# Editing a nanobody against a Dabb family protein

A lone tryptophan sits in a loop beside a largely helical patch on the target, a Dabb family protein from Cytophagales. The binder is a 117-residue nanobody. All structures and effects described here come from computational predictions of the interface, not from measurements.

Target sequence: MKSRRKFLNRLILALPLSYLPFVGTAQLKAKSRMIHQVFFWLNDDTSFEEFKAATKKLGSIGSVKEFKMGTPAPTEARDVVDSSYDLALNMVFDSLEDQNAYQVDPIHLKFIEQHADKWKEVKVYDFVLE

Starting nanobody: EVQLVESGGGLVQTGGSLRLSCTASGSISDISYMGWYRQVPGTQYELVAGIISDTSILYEDSVKGRFTISRDNAKNTLYLQMNSLKPEDTGMYYCAGVISPGDRGSWGQGTQVTVSS

Co-folded model of the target and the binder:
Amino acid sequence: MKSRRKFLNRLILALPLSYLPFVGTAQLKAKSRMIHQVFFWLNDDTSFEEFKAATKKLGSIGSVKEFKMGTPAPTEARDVVDSSYDLALNMVFDSLEDQNAYQVDPIHLKFIEQHADKWKEVKVYDFVLE
Amino acid sequence: EVQLVESGGGLVQTGGSLRLSCTASGSISDISYMGWYRQVPGTQYELVAGIISDTSILYEDSVKGRFTISRDNAKNTLYLQMNSLKPEDTGMYYCAGVISPGDRGSWGQGTQVTVSS
Repeated sequence: MKSRRKFLNRLILALPLSYLPFVGTAQLKAKSRMIHQVFFWLNDDTSFEEFKAATKKLGSIGSVKEFKMGTPAPTEARDVVDSSYDLALNMVFDSLEDQNAYQVDPIHLKFIEQHADKWKEVKVYDFVLE
Repeated sequence: EVQLVESGGGLVQTGGSLRLSCTASGSISDISYMGWYRQVPGTQYELVAGIISDTSILYEDSVKGRFTISRDNAKNTLYLQMNSLKPEDTGMYYCAGVISPGDRGSWGQGTQVTVSS
């Protein structure tokens, strides 16, 4: 009982994406919200309050939809819980293009220039919301 | 740490062209992101044009169609070709970016572009 919409429907629907220069890609990207999570391990001689204040300015970048900062929660120690970082960021973007705009934003470049020598390790997890 | 040096600025009349160069002290083949930024006196920095991971190019809306960013990996050089210049394009132009993962990021010292009426 399966059909059906046979060969004719597939010919009509099979117009190549090259005929639709903006529609498919833009719609997919607009639906793909993402989270950009950053975890910093600071050098021993870095002022935590100075670094936190500088990092907070990243939230003012126009393509950032939500910006949260935090420190390790005082949860029970467990092997799967990594509480060794000093500062965490959670940023929401509406699309990959917005994350790309964040990456090249002059506020972000100045932050990296001025503060990248203040951490000994940084880890980033980028994931798409389902 | 990679150092960036800009050149090619100057005085030009409205409608004229300039080509800016940014020479890096190391390889730019594997850039994370790199671009041209400008500051008009009394304003914040703005992105003019950027390259992200070799595949994405971004332009500020007011320069689209007039400016072209490009690079020459053999010379470790980023370029900005500026055509149809307007007085509003006047400002200090900086090359900046993060060249390699883990780099602290770099800004050049800037090159002045002045567009006269």

Numbering is sequential along each chain, with no antibody scheme. Every edit is to the binder, and each candidate is compared with the incumbent, the best design so far.

## The starting interface

The binder's framework residues Tyr37, Tyr45, Leu47 and Trp107 cover the target's Val104, Pro106, Leu109, Lys110 and Glu113. Tyr33 in CDR1 hydrogen-bonds to target His108, and Arg104 in CDR3 forms a salt bridge with target Asp117.

## The CDRs along the helical face

The first candidate combines Thr55 to Gly, Ser56 to Thr, Val98 to Leu and Asp103 to Tyr. It outperforms the start in silico and becomes the incumbent. In CDR3, Leu98 packs against target Leu109, which the shorter valine only grazed, while position 103 still just brushes target Ile112. Neither CDR2 edit makes steady contact. The pose shifts, so no single edit can be credited.

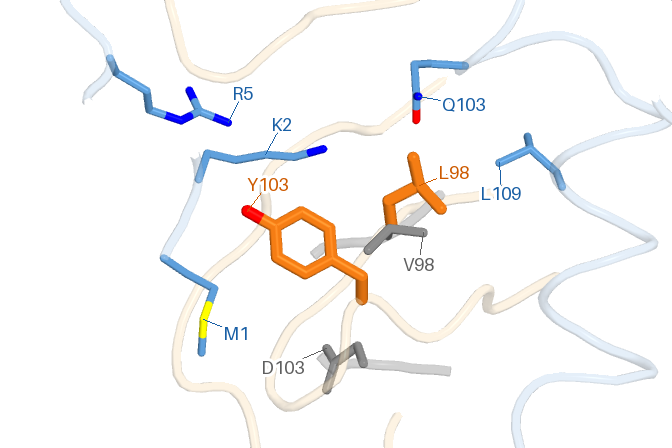
Asp103 to Tyr and Val98 to Leu with target Gln103 and Leu109, the old binder overlaid on the new pose (old side chains gray, new orange, target blue). The close-ups each come from a single predicted structure, whose polar contacts are dashed; the text goes by what most predictions agree on, which may be fewer bonds.

Tyr33 to Phe, Leu58 to Ile, Leu98 to Ile and Gly105 to Ala together are predicted to be neutral, leaving the incumbent in place. In a shifted pose, Phe33 adds target Gln103 and Leu109 to its Val104 contact, Ile58 adds Asn100, Ile98 adds Ile112, and Ala105 meets Glu113. More contacts do not necessarily make a better design.

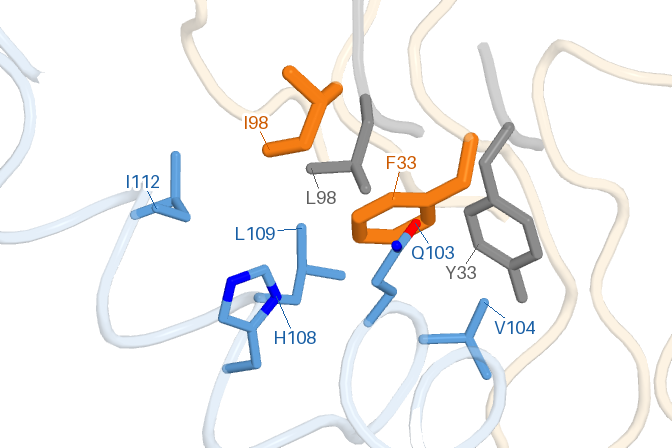
Leu98 to Ile and Tyr33 to Phe with target Gln103, Val104, Leu109 and Ile112.

Pairing Tyr33 to Arg with Leu98 to Ile is predicted to be deleterious. Arg33 hydrogen-bonds to target Gln103 but gives up Val104, while Ile98 again reaches Leu109 and Ile112. A charged side chain may suit this nonpolar spot less than a ring does.

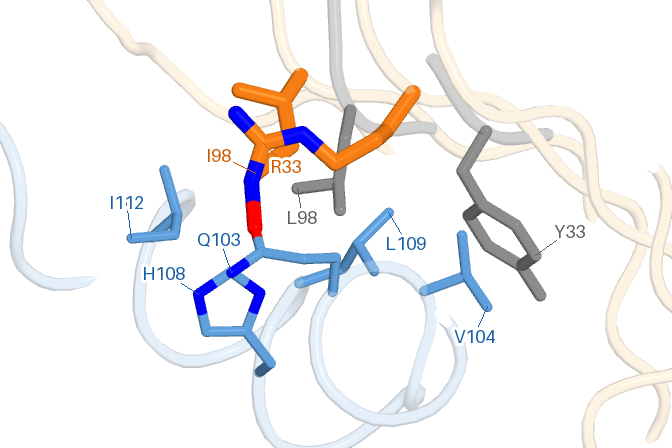
Leu98 to Ile and Tyr33 to Arg with target Gln103, Val104 and Leu109.

Tyr33 to Phe and Gly105 to Ala, now on their own, are predicted to be beneficial and are carried forward. Phe33 keeps target Val104 as the pose shifts. Where glycine barely reached the target, alanine's methyl group packs against Leu109 and Ile112, plausibly filling a small hydrophobic gap. The two isoleucine edits evidently offset this pair's gain earlier.

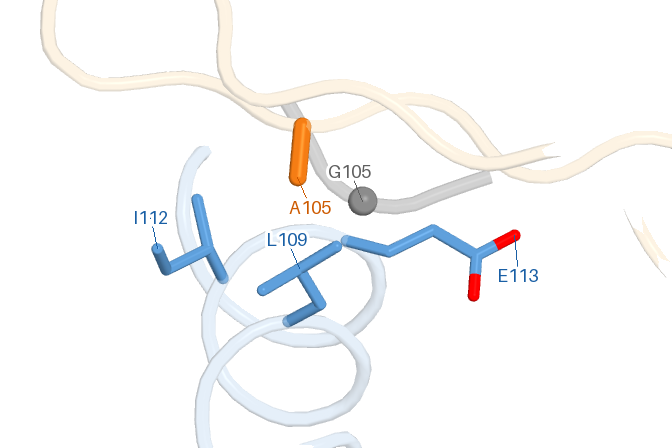
Gly105 to Ala with target Leu109, Ile112 and Glu113.

With Thr56 to Asp and Leu98 to Tyr, the prediction is severely damaging. The candidate has no reliable pose, so new contacts cannot be read. Thr56 had no steady partner, but Leu98 lay against target Gln103 and Leu109, where a ring may not fit.

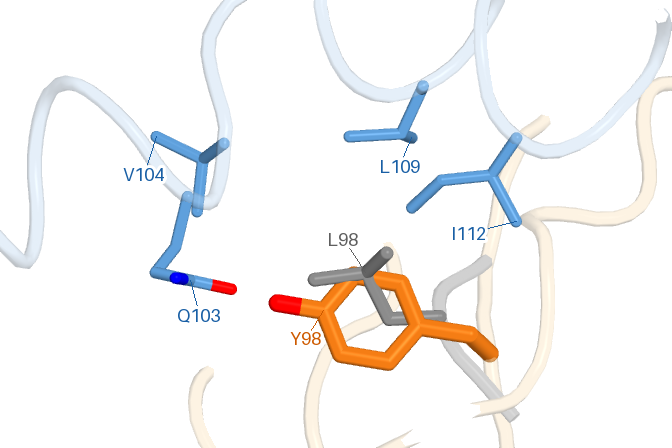
Leu98 to Tyr overlaid on the earlier pose, with target Gln103, Val104, Leu109 and Ile112.

## CDR2 and the rim

Ile52 to Phe with Ile57 to Thr is predicted to be advantageous, giving a new incumbent. Phe52 reaches target Val104, whereas Ile52 no longer held any steady contact, and position 57 loses a faint touch on target Leu13. The pose shifts, and binder Tyr103 now packs against target Phe40. Either new hydrophobic contact could contribute.

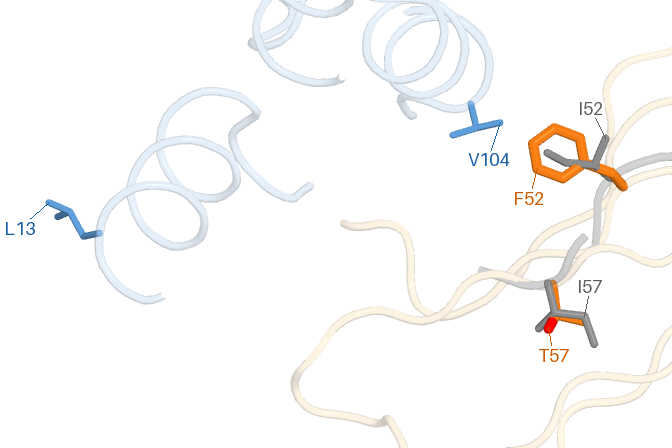
Ile52 to Phe and Ile57 to Thr with target Leu13 and Val104.

A candidate carrying Ile31 to Phe, Leu58 to Lys and Pro101 to Ser outperforms in silico and takes over as incumbent. Lys58 just grazes target Ala101, and the other two positions have no steady partner before or after. The contacts do not explain this gain.

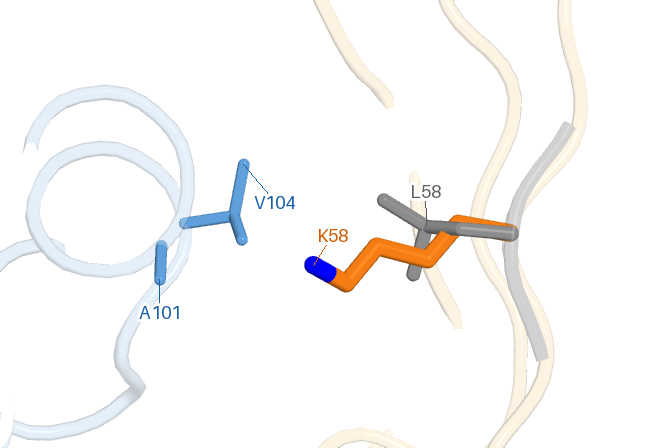
Leu58 to Lys with target Ala101 and Val104.

## CDR3 and the aromatic pocket

Ser53 to Asn, Leu98 to Ile and Tyr103 to Asn together underperform in silico. In the incumbent, Tyr103 nestles among target Phe40, His108, Ile112, Trp119 and Val122, and hydrogen-bonds to His108. Small, polar asparagine only skims this pocket, a likely cost. Ile98 also loses target Gln103, while position 53 stays out of contact.

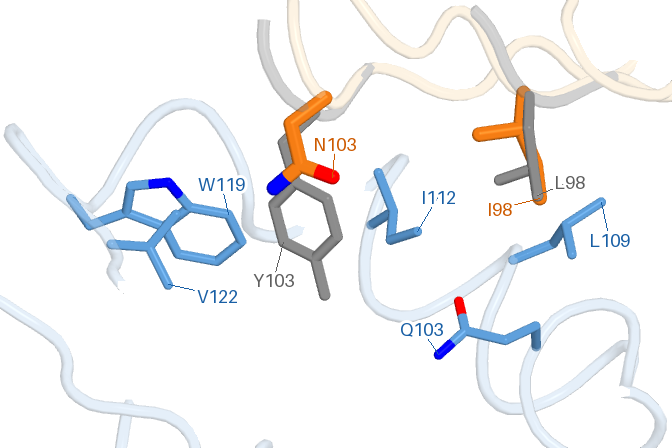
Tyr103 to Asn and Leu98 to Ile with target Leu109, Ile112, Trp119 and Val122, the old binder overlaid on the new pose.

Phe33 to Tyr plus Leu98 to Phe is predicted to be strongly deleterious. No dependable pose emerges to replace their packing on target Val104, Gln103 and Leu109. Earlier incumbents accommodated Tyr33, so suspicion again falls on a ring at position 98.

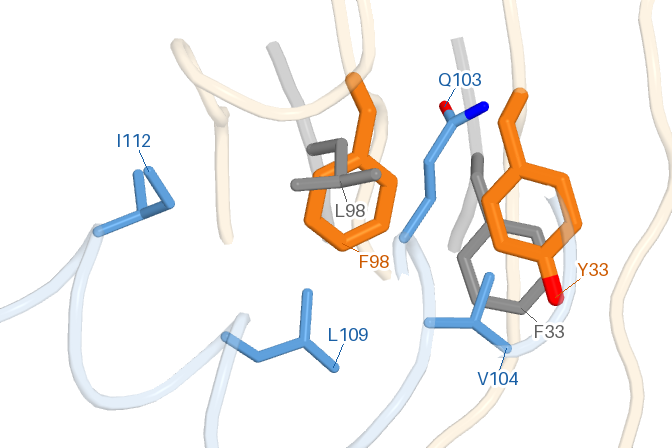
Leu98 to Phe and Phe33 to Tyr with target Gln103, Val104 and Leu109.

The combination of Tyr103 to Trp and Arg104 to Ile underperforms by a wide margin in silico. As the pose shifts, Trp103 keeps target Trp119 and Val122 but loses Phe40, Ile112 and His108, including the hydrogen bond. The larger ring may not seat as deeply. Ile104 also drops arginine's light contacts with target Ala116 and Asp117.

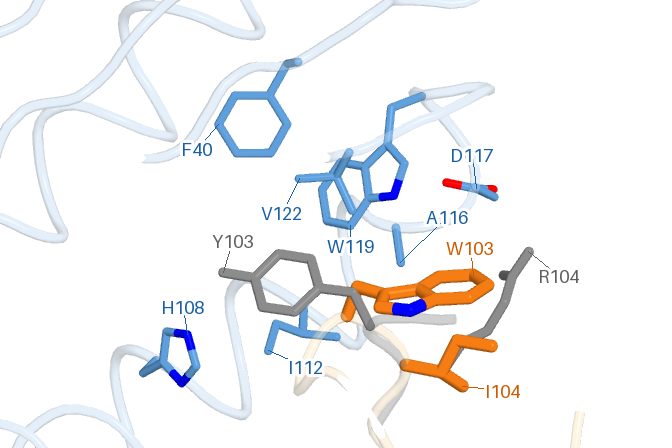
Tyr103 to Trp and Arg104 to Ile with target Phe40, His108, Asp117 and Trp119.

## Around the target's Val104 and Leu109

Phe52 to Leu with Leu98 to Ile is predicted to be damaging. Leu52 falls short of target Val104, and Ile98 retains Leu109 but not Gln103. Both side chains stay hydrophobic, so reach and shape probably matter here.

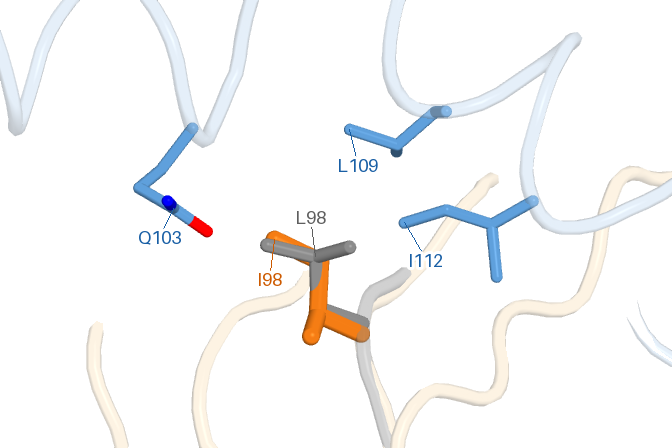
Leu98 to Ile with target Gln103, Leu109 and Ile112.

For Phe52 to Trp and Ala96 to Leu, the predicted effect is highly deleterious. Trp52 keeps target Val104 and adds Asn100, while Leu96, like alanine, scarcely meets Leu109. The binder adopts a different pose, suggesting that the added bulk does not fit the previous arrangement.

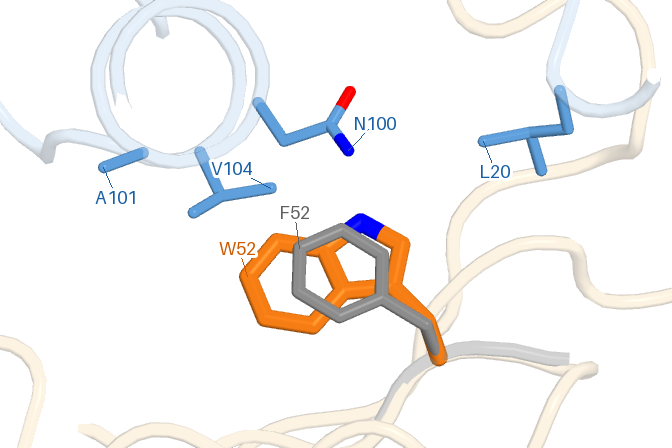
Phe52 to Trp with target Asn100, Ala101 and Val104, the old binder overlaid on the new pose.

Ala96 to Tyr, Arg104 to Val and Ala105 to Phe are together predicted to be very damaging. No credible pose is found. The alanines lay by target Leu109 and Ile112, where rings could crowd the helix, and the loss of arginine may also contribute.

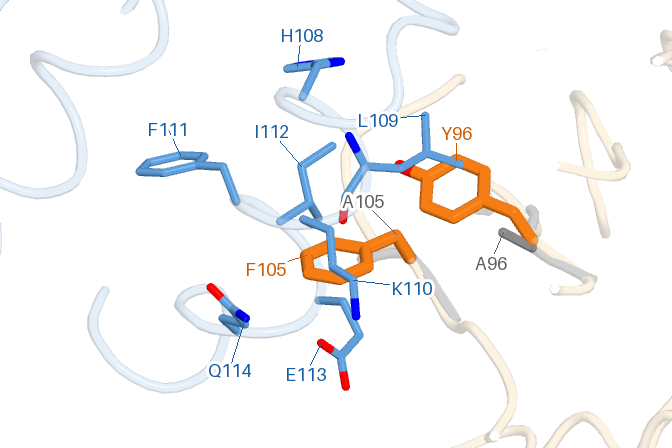
Ala105 to Phe and Ala96 to Tyr overlaid on the earlier pose, with target Leu109, Ile112 and Glu113.

Combining Phe33 to Met with Ala105 to Leu underperforms in silico. Met33 adds target Leu109 to Val104, and Leu105 spreads from Ile112 to Leu109 and Glu113. However, binder Tyr45 loses target Pro106 and Lys110, and Leu98 loses Gln103. The local gains may come at the expense of neighbouring packing.

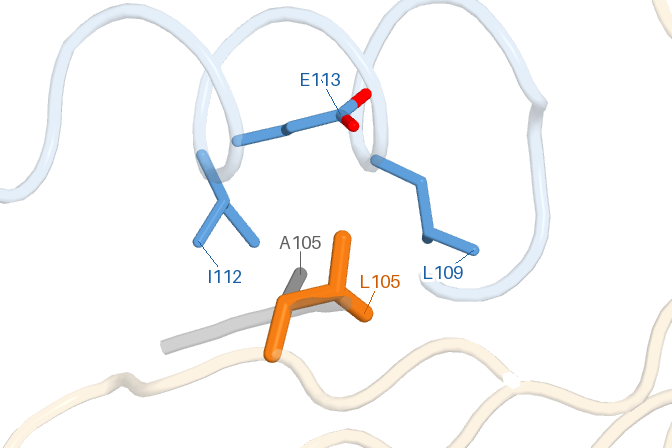
Ala105 to Leu with target Leu109, Ile112 and Glu113.

Gly97 to Phe, Leu98 to Gly, Arg104 to His and Ser106 to Leu are jointly predicted to be markedly deleterious. Gly98 has no side chain to cover target Gln103 and Leu109, and neither Phe97 nor Leu106 finds a steady partner. His104 no longer brushes target Asp117, and binder Tyr103 loses target Phe40.

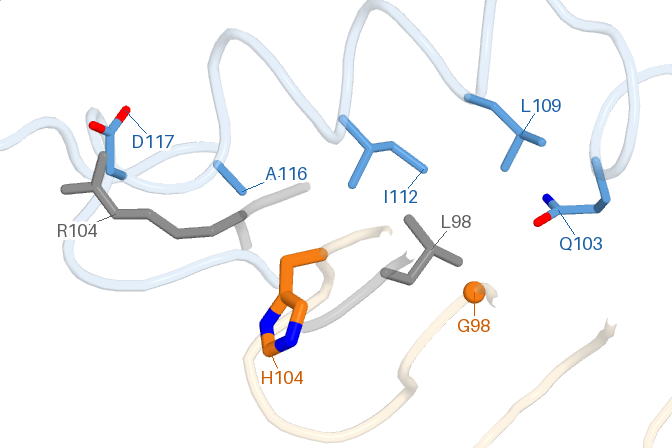
Leu98 to Gly and Arg104 to His with target Gln103, Leu109 and Asp117.

The candidate with Gly97 to Tyr, Leu98 to Arg, Tyr103 to Ile and Ser106 to Gly underperforms in silico. Arg98 keeps target Leu109 and hydrogen-bonds to Gln103, but Ile103 only grazes Ile112 and Ala116. Tyr97 and Gly106 offer little contact, and binder Leu47 loses target Val104. The new hydrogen bond apparently cannot make up for the lost packing.

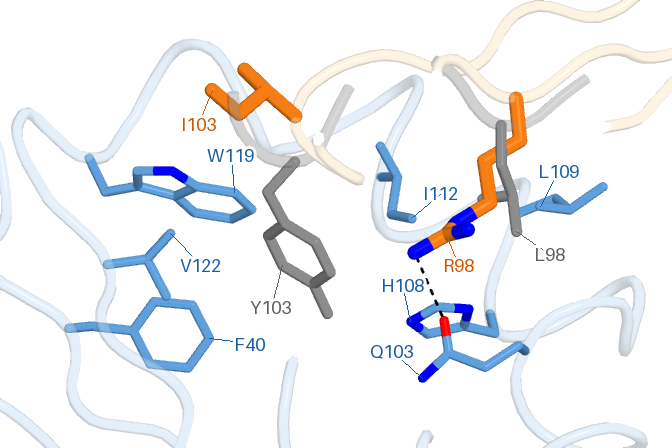
Tyr103 to Ile and Leu98 to Arg with target Phe40, Gln103, His108, Leu109 and Trp119.

## What this target wants

The best design is the incumbent that gained Phe31, Lys58 and Ser101, and it retains Phe33, Phe52, Gly55, Thr56, Thr57, Leu98, Tyr103 and Ala105. It far outperforms the start in silico, with moderate confidence in its predicted interface.

Final nanobody: EVQLVESGGGLVQTGGSLRLSCTASGSISDFSFMGWYRQVPGTQYELVAGIFSDGTTKYEDSVKGRFTISRDNAKNTLYLQMNSLKPEDTGMYYCAGLISSGYRASWGQGTQVTVSS

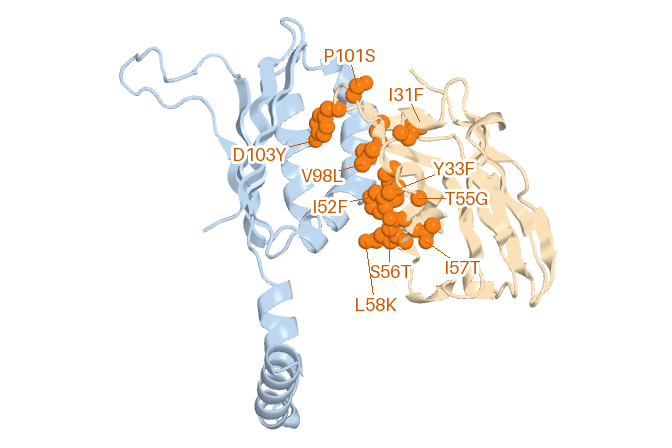
The final complex, with the target pale blue, the binder pale orange and side chains that differ from the start as orange spheres.

The predictions favor close hydrophobic packing along the target's helical face, though no edit was tested alone. Binder Tyr37, Tyr45, Leu47 and Trp107 provide the base, with Tyr37 hydrogen-bonding to the backbone of target Val104. Phenylalanines at binder positions 33 and 52 cover that valine, leucine at 98 fits against target Gln103 and Leu109, and a small alanine at 105 meets Ile112. Tyrosine at 103 supplies both a ring for the pocket by target Phe40 and Trp119 and a hydrogen bond to His108.

The predictions argue against rings or glycine at binder position 98, extra bulk at 96, 97 or 105, and exchanging Phe52 for leucine or tryptophan. They also favor keeping Tyr103 and Arg104, since every candidate that replaces either falls behind.